# Shaping a minibinder for N-acylglucosamine 2-epimerase

The starting design is a helical minibinder of 63 residues against N-acylglucosamine 2-epimerase from *Callorhinchus milii*. All structures and binding effects here are computed, with no experimental measurements.

Target sequence: CVSHRGFFTCLSQDGSCYDDLKYIWLQGRQVWTYCHLYRNVERFHTPEILNAAIKGGAFLLSHARVSPGSRKCAFVVRRGGAAVKVQRSMFSECFYVLAMDELWRVTGEERYKVRERD

Starting binder: MTFDEALEMLKKYASEEAYQEMKQKRDQYKKENGGYISFKQMVEVARVMLEYDVKAMLAALDN

Predicted complex (target, then binder):
């Protein structure tokens, strides 16, 4: 199984099981949390935290929405971004919006602005 | 999604404090949309969840 790939030959691994699945709401949660800590908690106002948030944001921008211009997000995607599951609930969309709002507050970059009413 | 479904999400994934805060607002939110949660309300539910999670994490780090 992919979990056997935990050998130290890949030092950039984040320490989680590196199976292929990424849950969009959890990615959004992680981005939100890093941005929130970066803005509000002095000990976490560091380049490392900011960079991690920006990397997570780039992944979400590239892969969370099922199509360009769509509000609908995948529930689960593969590590490379291919959608695996889409659900009726608004769960992924809510955490996506929260993550993007925080990234905009931290960076000022227009790419993170969510369209009005989304 | 109904507001009750959103509460079950909080019960499953969020802190007890976040769940109780949103539970107290149940009647208000349910009147606004006939038992369904609007997207804006759902974002608020998620925000409450995350804010309590961060508070708990920071408290744990101070110990």
């Amino acid at each position: 199984c992919v979990s056997h790939r935990g050998f130290f030959t890949c030092l950039s691994q984040d320490g989680s099981c590196y199976d292929d699945l990424k849950y969009i709401w959890l990615q959004g949660r992680q981005v939100w949390t890093y941005c929130h800590l970066y803005r509000n908690v002095e000990r976490f106002h560091t380049p490392e935290i900011l960079n991690a948030a920006i990397k997570g944001g780039a992944f979400l921008l590239s892969h969370a929405r099922v199509s360009p211009g769509s509000r609908k997000c995948a529930f689960v995607v593969r590590r490379g971004g291919a959608a695996v599951k889409v659900q009726r609930s608004m769960f992924s969309e809510c955490f996506y919006v929260l993550a993007m709002d925080e990234l905009w507050r931290v960076t000022g970059e227009e790419r993170y602005k969510v369209r009005e009413r989304d | 999604m109904t507001f009750d479904e959103a509460l079950e999400m909080l019960k499953k994934y969020a802190s007890e404090e976040a769940y109780q805060e949103m539970k107290q607002k149940r009647d208000q939110y349910k009147k606004e949309n006939g038992g369904y949660i609007s997207f804006k309300q759902m974002v608020e539910v998620a925000r409450v969840m995350l804010e309590y999670d961060v508070k708990a994490m920071l408290a744990a780090l101070d110990n």

The binder's third helix, from Phe39 to Leu61, lies along a largely hydrophobic strip running from target Met90 past Phe95 and Trp32 to Phe44. Its first helix reaches target Trp25 and Phe91. Each design mutates the baseline, the best binder so far. Mutated residues are always the binder's, and the residues they touch are the target's.

## Design 1

Arg47 rests on target Leu98, and Val54 on Trp32. Would Arg47→Gln with Val54→Ile be a gain or a loss for binding?

Neither is predicted. Ile54 extends to Thr33, His36 and Leu37, but Gln47 only grazes Leu98, so the changes may cancel.

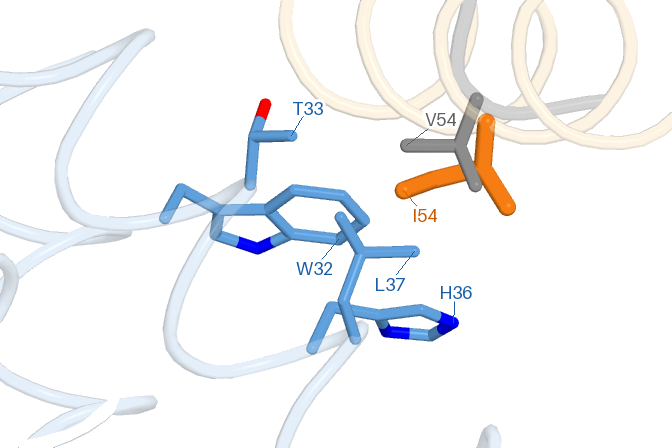
Val54→Ile by target Trp32, Thr33, His36 and Leu37, with the old side chain gray, the new orange and the target blue. Here and below, any dashes link polar atoms that lie close in one sampled model; the text goes by what most predictions agree on, which may be fewer bonds.

## Design 2

Glu51 touches target Trp32, and Met57 touches Leu37. Do Glu51→Trp and Met57→Ile make the binder stick better?

No, predicted binding stays roughly level. Both new side chains only brush the target, while binder Met49 and Leu50 add contacts that may compensate.

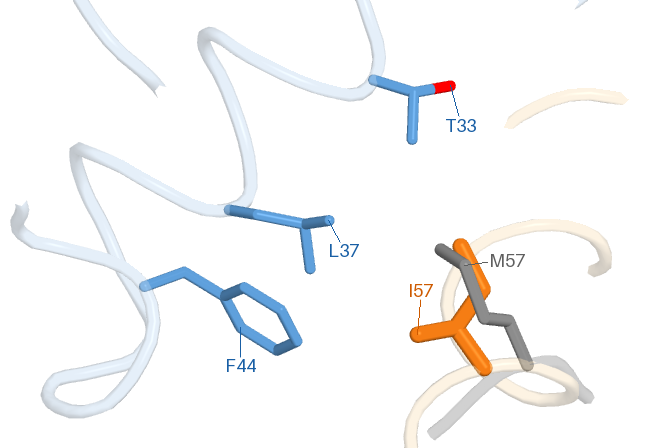
Met57→Ile by target Thr33, Leu37 and Phe44.

## Design 3

Met42 meets target Met90, Phe91 and Cys94. Does the Met42→Leu variant bind more or less avidly?

About equally, in the model. Leucine loses Phe91 but keeps the other two, which apparently suffices.

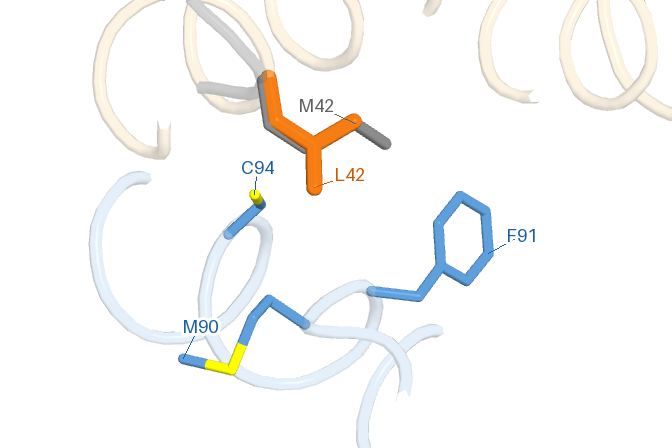
Met42→Leu by target Met90, Phe91 and Cys94.

## Design 4

Asp27, in the second helix, has no lasting contact, and Asp53 skims target Arg29. Are Asp27→Asn and Asp53→Asn a gain or a loss?

A predicted gain, and this becomes the baseline. Both asparagines sit much as the aspartates did. Binder Met1 gains target Gln87 and Ser89, while binder Met42 loses its packing. Shedding two negative charges may help, but the local contacts leave the cause open.

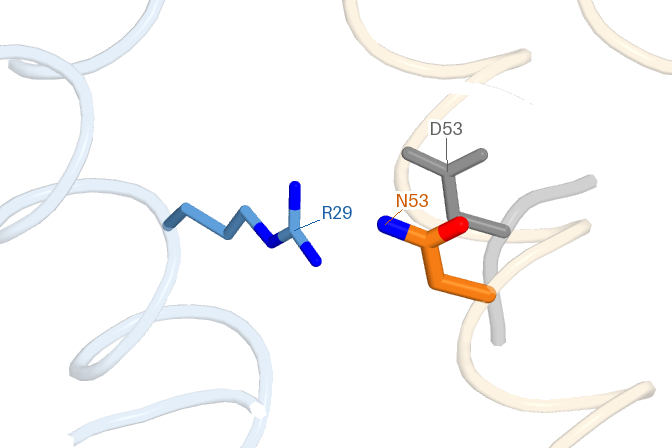
Asp53→Asn by target Arg29.

## Design 5

Met1 touches target Gln87 and hydrogen-bonds through its backbone to Ser89, while Lys12 has no steady partner. Do Met1→Phe and Lys12→Leu improve binding?

No, predicted binding is far worse, and no reliable pose emerges. A rigid ring may crowd the target's loop, or leucine may suit an exposed position poorly, but neither can be singled out.

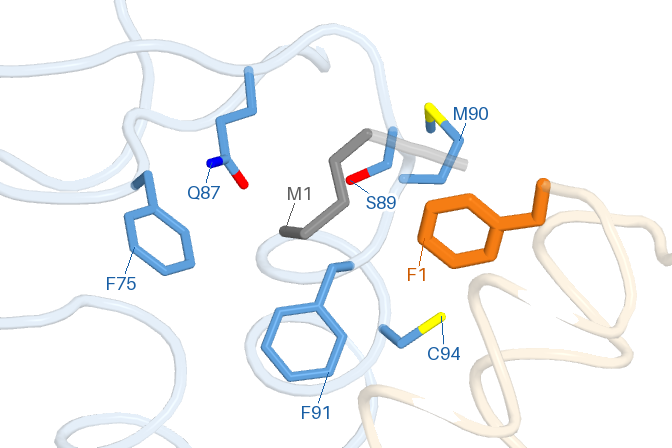
Met1→Phe laid onto the earlier pose, near target Gln87, Ser89 and Phe91.

## Design 6

Val54 sits against target Trp32 and His36, and Leu58 against Val41. With Val54→Gln and Leu58→Phe, is binding more or less avid?

Less avid, as modelled. Both keep their partners, and Gln54 even hydrogen-bonds to His36. That bond may not repay the cost of burying a polar group, or Phe58 may be too bulky.

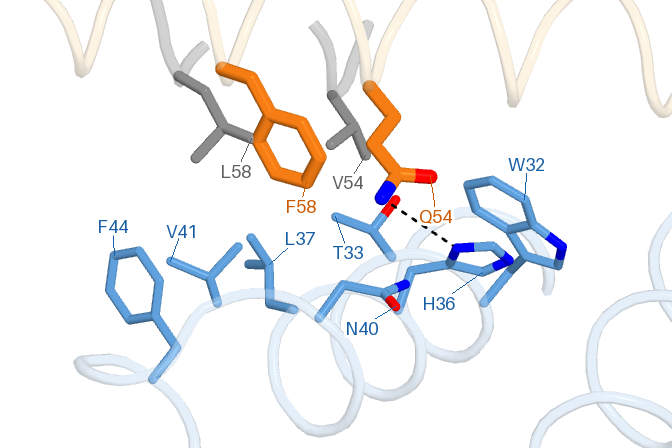
Val54→Gln and Leu58→Phe by target Trp32, His36 and Val41.

## Design 7

Leu10 contacts target Trp25 and Phe91, and Met57 contacts Leu37. Would Leu10→Ile with Met57→Leu be a gain or a loss?

A computed loss. Ile10 has no steady contact, and Leu57 trades target Leu37 for Leu11. Binder Ala6 also leaves Phe91, suggesting that the first helix has loosened.

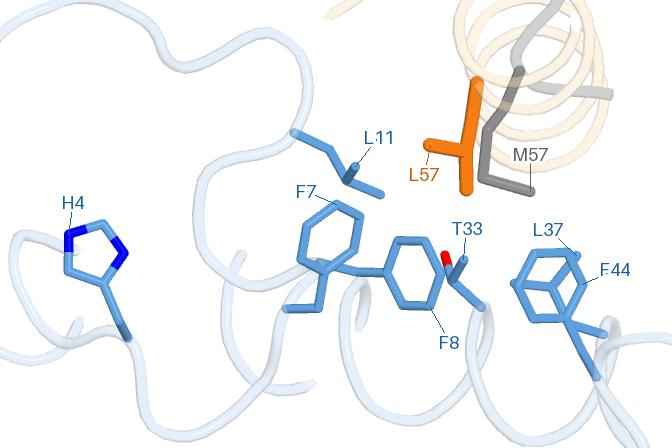
Met57→Leu near target Leu11, Thr33, Leu37 and Phe44.

## Design 8

Glu51 leans on target Trp32. Does Glu51→Leu tighten binding?

No real change is predicted. Leucine keeps Trp32 as the pose shifts, with binder Met42 regaining contacts and Met1 losing them. The acid seems dispensable here.

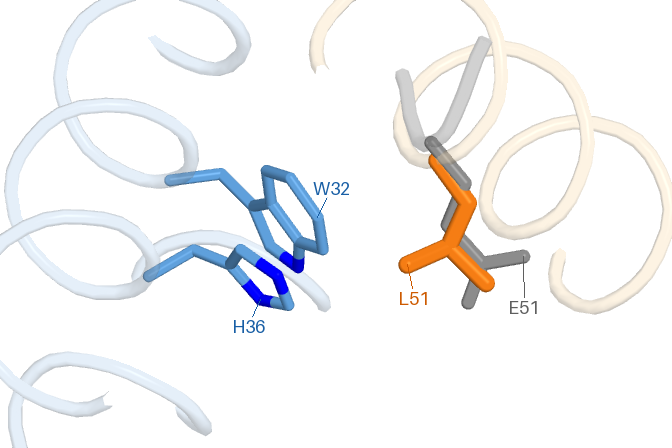
Glu51→Leu by target Trp32 and His36.

## Design 9

Thr2 grazes target Ser89, and Tyr13 lies on Trp25. Do Thr2→Val and Tyr13→Lys raise or lower avidity?

Predicted avidity is about equal. Neither new residue holds a contact, but the pose moves and binder Tyr19 takes over Trp25, perhaps replacing the lost ring.

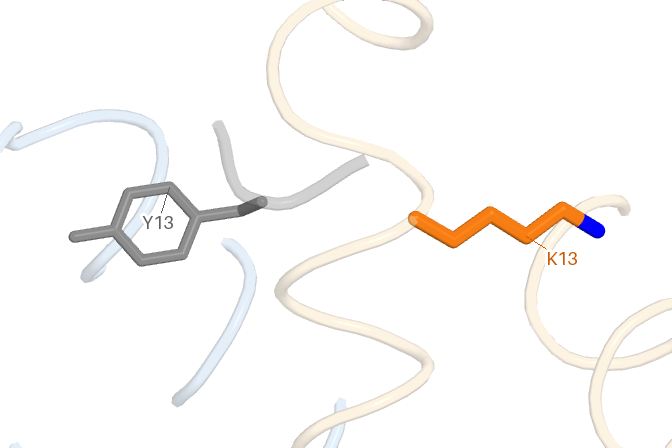
Tyr13→Lys, with the old binder laid onto the new pose and no target residue close enough to draw.

## Design 10

Met9 nestles among target Trp25, Phe75 and Phe91. Is Met9→Gln a gain or a loss?

A predicted gain, and it is carried forward. Gln9 merely brushes Gln87 and binder Met1 loses its contacts, while binder Met42 gains Met90 and Val43 gains Val97. Releasing the aromatic cluster may let the third helix seat better.

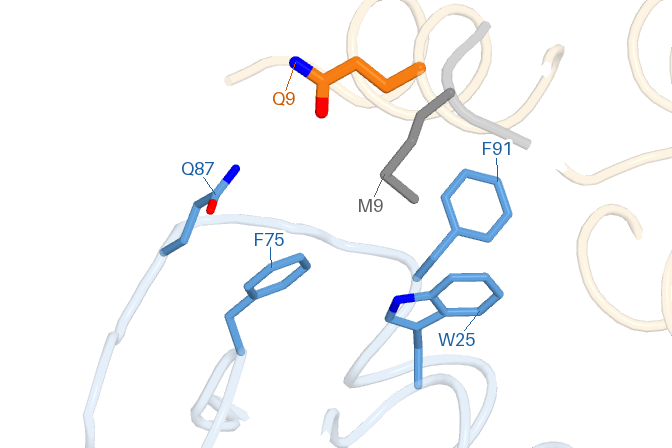
Met9→Gln near target Trp25, Phe75, Gln87 and Phe91.

## Design 11

Tyr13 touches target Trp25, while Phe39 spans Arg71, Met90, Glu93, Cys94 and Val97. Do Tyr13→Phe and Phe39→Gln make the binder stick better?

No, modelled binding worsens. Phe13 keeps Trp25 and adds a backbone hydrogen bond to Arg29. Gln39 hydrogen-bonds to Arg71 but packs against Met90 alone, so losing the broad ring at 39 is the likelier cause.

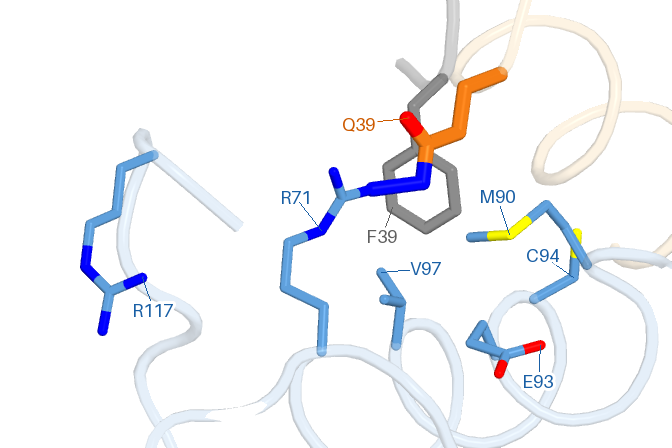
Phe39→Gln by target Arg71, Met90, Glu93, Cys94 and Val97.

## Design 12

Ala46 meets target Phe91 and Phe95, and Met49 skims Trp25, Arg29 and Phe95. Does the variant with Ala46→Ile and Met49→Phe bind more or less avidly?

More avidly, by prediction, and both mutations join the baseline. Ile46 reaches Cys94, Phe95 and Leu98, and Phe49 settles on Phe95. Together they probably fill this hydrophobic patch better.

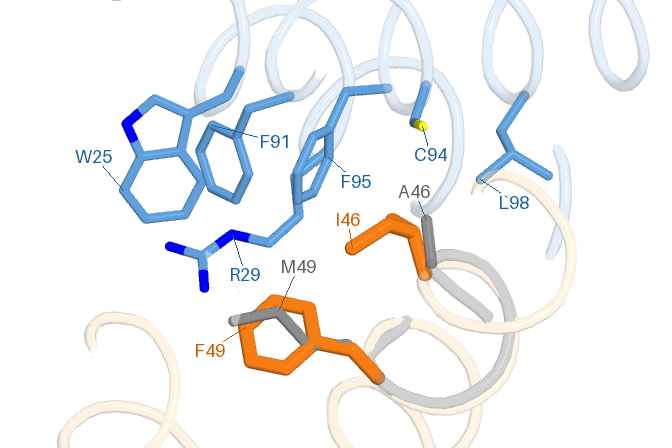
Ala46→Ile and Met49→Phe by target Cys94, Phe95 and Leu98.

## Design 13

Leu10 touches target Trp25 and Phe91, and Leu50 touches Arg29, Trp32, Phe95 and Leu98. Are Leu10→Ile and Leu50→Val a gain or a loss?

Neither, as computed. Ile10 gives up Trp25 and Val50 gives up Leu98, but binder Ile46 gains Phe91, possibly offsetting both.

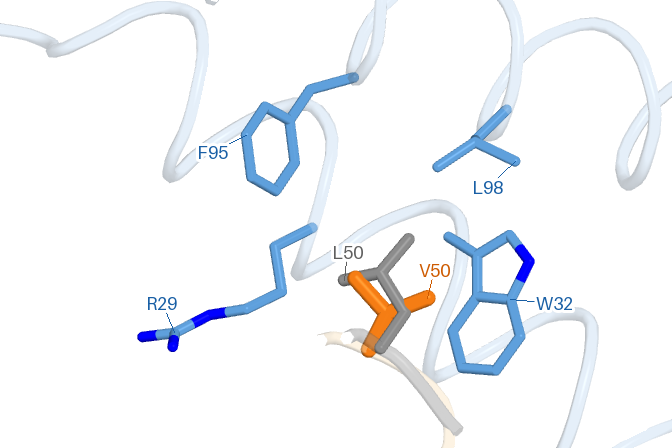
Leu50→Val by target Arg29, Trp32, Phe95 and Leu98.

## Design 14

Thr2 brushes target Ser89, and Val43 covers Cys94, Val97 and Leu98. Do Thr2→Ile and Val43→Thr improve binding?

No, it is predicted to hold steady. Ile2 stays marginal, and Thr43 loses only Val97, probably because threonine preserves valine's shape.

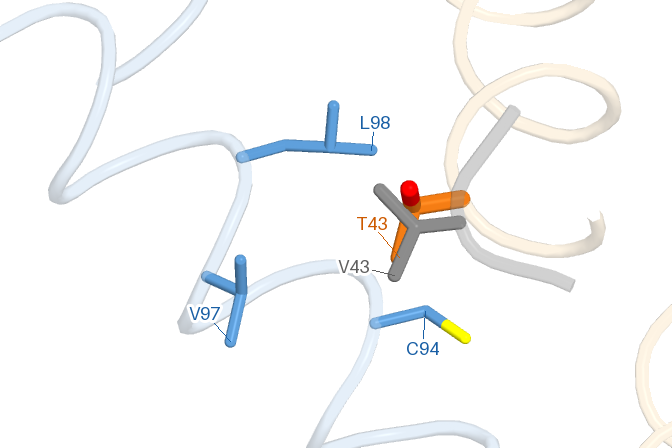
Val43→Thr by target Cys94, Val97 and Leu98.

## Design 15

Leu58 rests on target Leu37 and Val41. Is the Leu58→Val variant more or less avid?

Equally avid, in the model. The shorter valine just reaches those two and Arg43, suggesting that close packing matters little here.

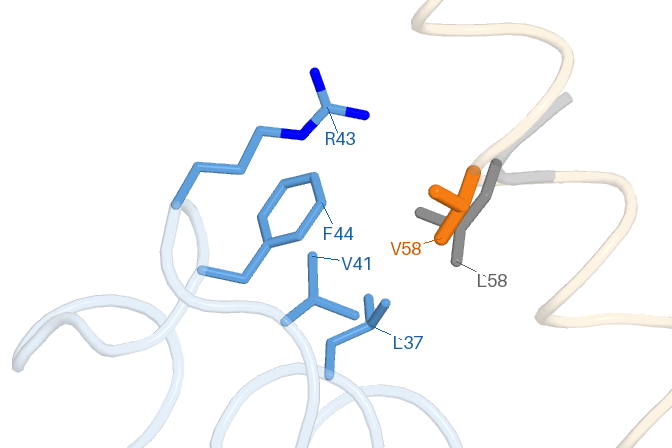
Leu58→Val near target Leu37, Val41, Arg43 and Phe44.

## Design 16

Leu50 bridges target Arg29, Trp32, Phe95 and Leu98. Would Leu50→Ile be a gain or a loss?

Neither is expected. Like valine, isoleucine keeps all but Leu98, so that contact looks optional.

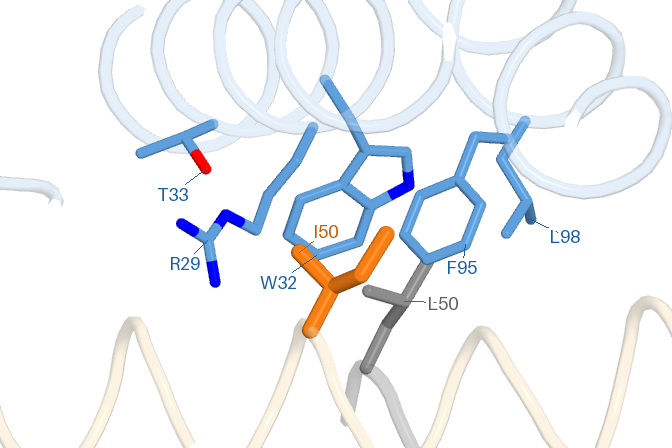
Leu50→Ile by target Arg29, Trp32, Phe95 and Leu98.

## Design 17

Ala6 touches target Phe91. Does Ala6→Ile strengthen binding?

No, predicted binding stays about the same. Ile6 adds Ser89, but binder Leu10 loses Trp25 and Val54 loses Leu37, so the bulk seems only to redistribute contacts.

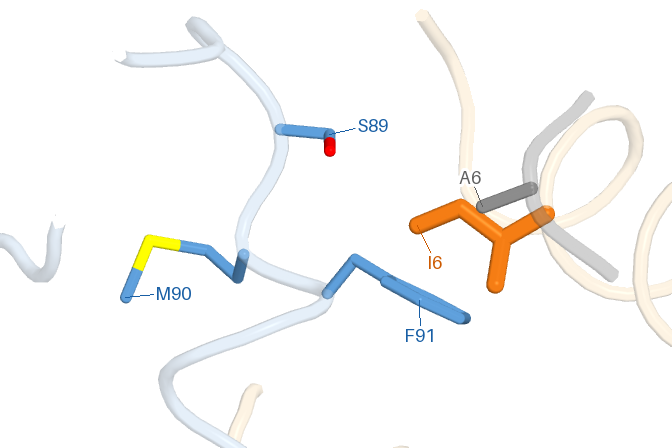
Ala6→Ile by target Ser89, Met90 and Phe91.

## Design 18

Val43 contacts target Cys94, Val97 and Leu98, and Leu58 contacts Leu37 and Val41. Do Val43→Ile and Leu58→Val raise or lower avidity?

Modelled avidity is about equal. Ile43 keeps the same partners and Val58 again touches lightly, so the extra carbon at 43 apparently adds little.

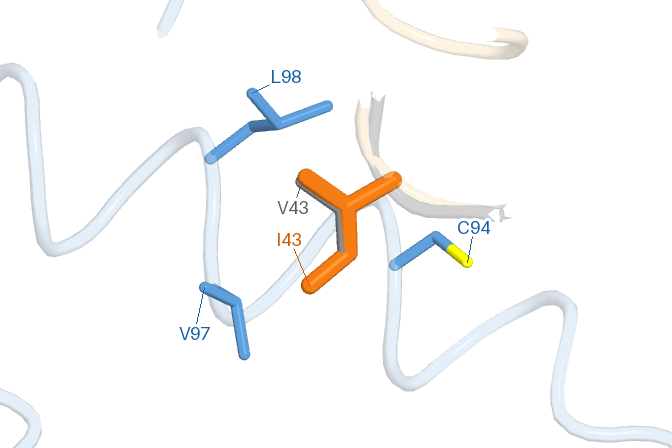
Val43→Ile by target Cys94, Val97 and Leu98.

## What does this target want from a binder?

The best binder is design 12, carrying Met9→Gln, Asp27→Asn, Ala46→Ile, Met49→Phe and Asp53→Asn. It is predicted to bind far better than the start, with a confidently modelled interface.

Final binder: MTFDEALEQLKKYASEEAYQEMKQKRNQYKKENGGYISFKQMVEVIRVFLEYNVKAMLAALDN

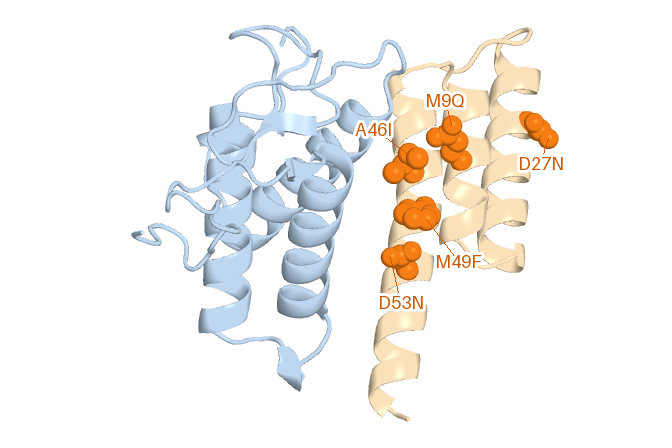
The final complex, with the target pale blue, the binder pale orange and the mutated side chains as orange spheres.

The predictions favor a hydrophobic face on the third helix: an aromatic ring at 39 over target Met90 and Val97, the Ile46 and Phe49 pair around target Phe95, and aliphatic side chains at 50 and 54 against target Trp32. Binder Met57, Leu58 and Leu61 extend this face toward target Leu37, Val41 and Phe44. Positions 42, 43, 50 and 58 tolerate conservative swaps.

On the first helix, binder Ala6, Leu10 and Tyr13 cover target Phe91 and Trp25, while position 9 favors glutamine over methionine. Neutral amides are preferred at 27 and 53, taken together. In the final model, binder Asn53 hydrogen-bonds to target Arg29, and binder Asp62 forms a salt bridge with target Arg43.

The predictions argue against four combinations: Met1→Phe with Lys12→Leu above all, Val54→Gln with Leu58→Phe, Leu10→Ile with Met57→Leu, and Tyr13→Phe with Phe39→Gln. Both glutamines in those pairs gain a hydrogen bond in designs that fare worse, so the hydrophobic face is probably best kept nonpolar at 39 and 54.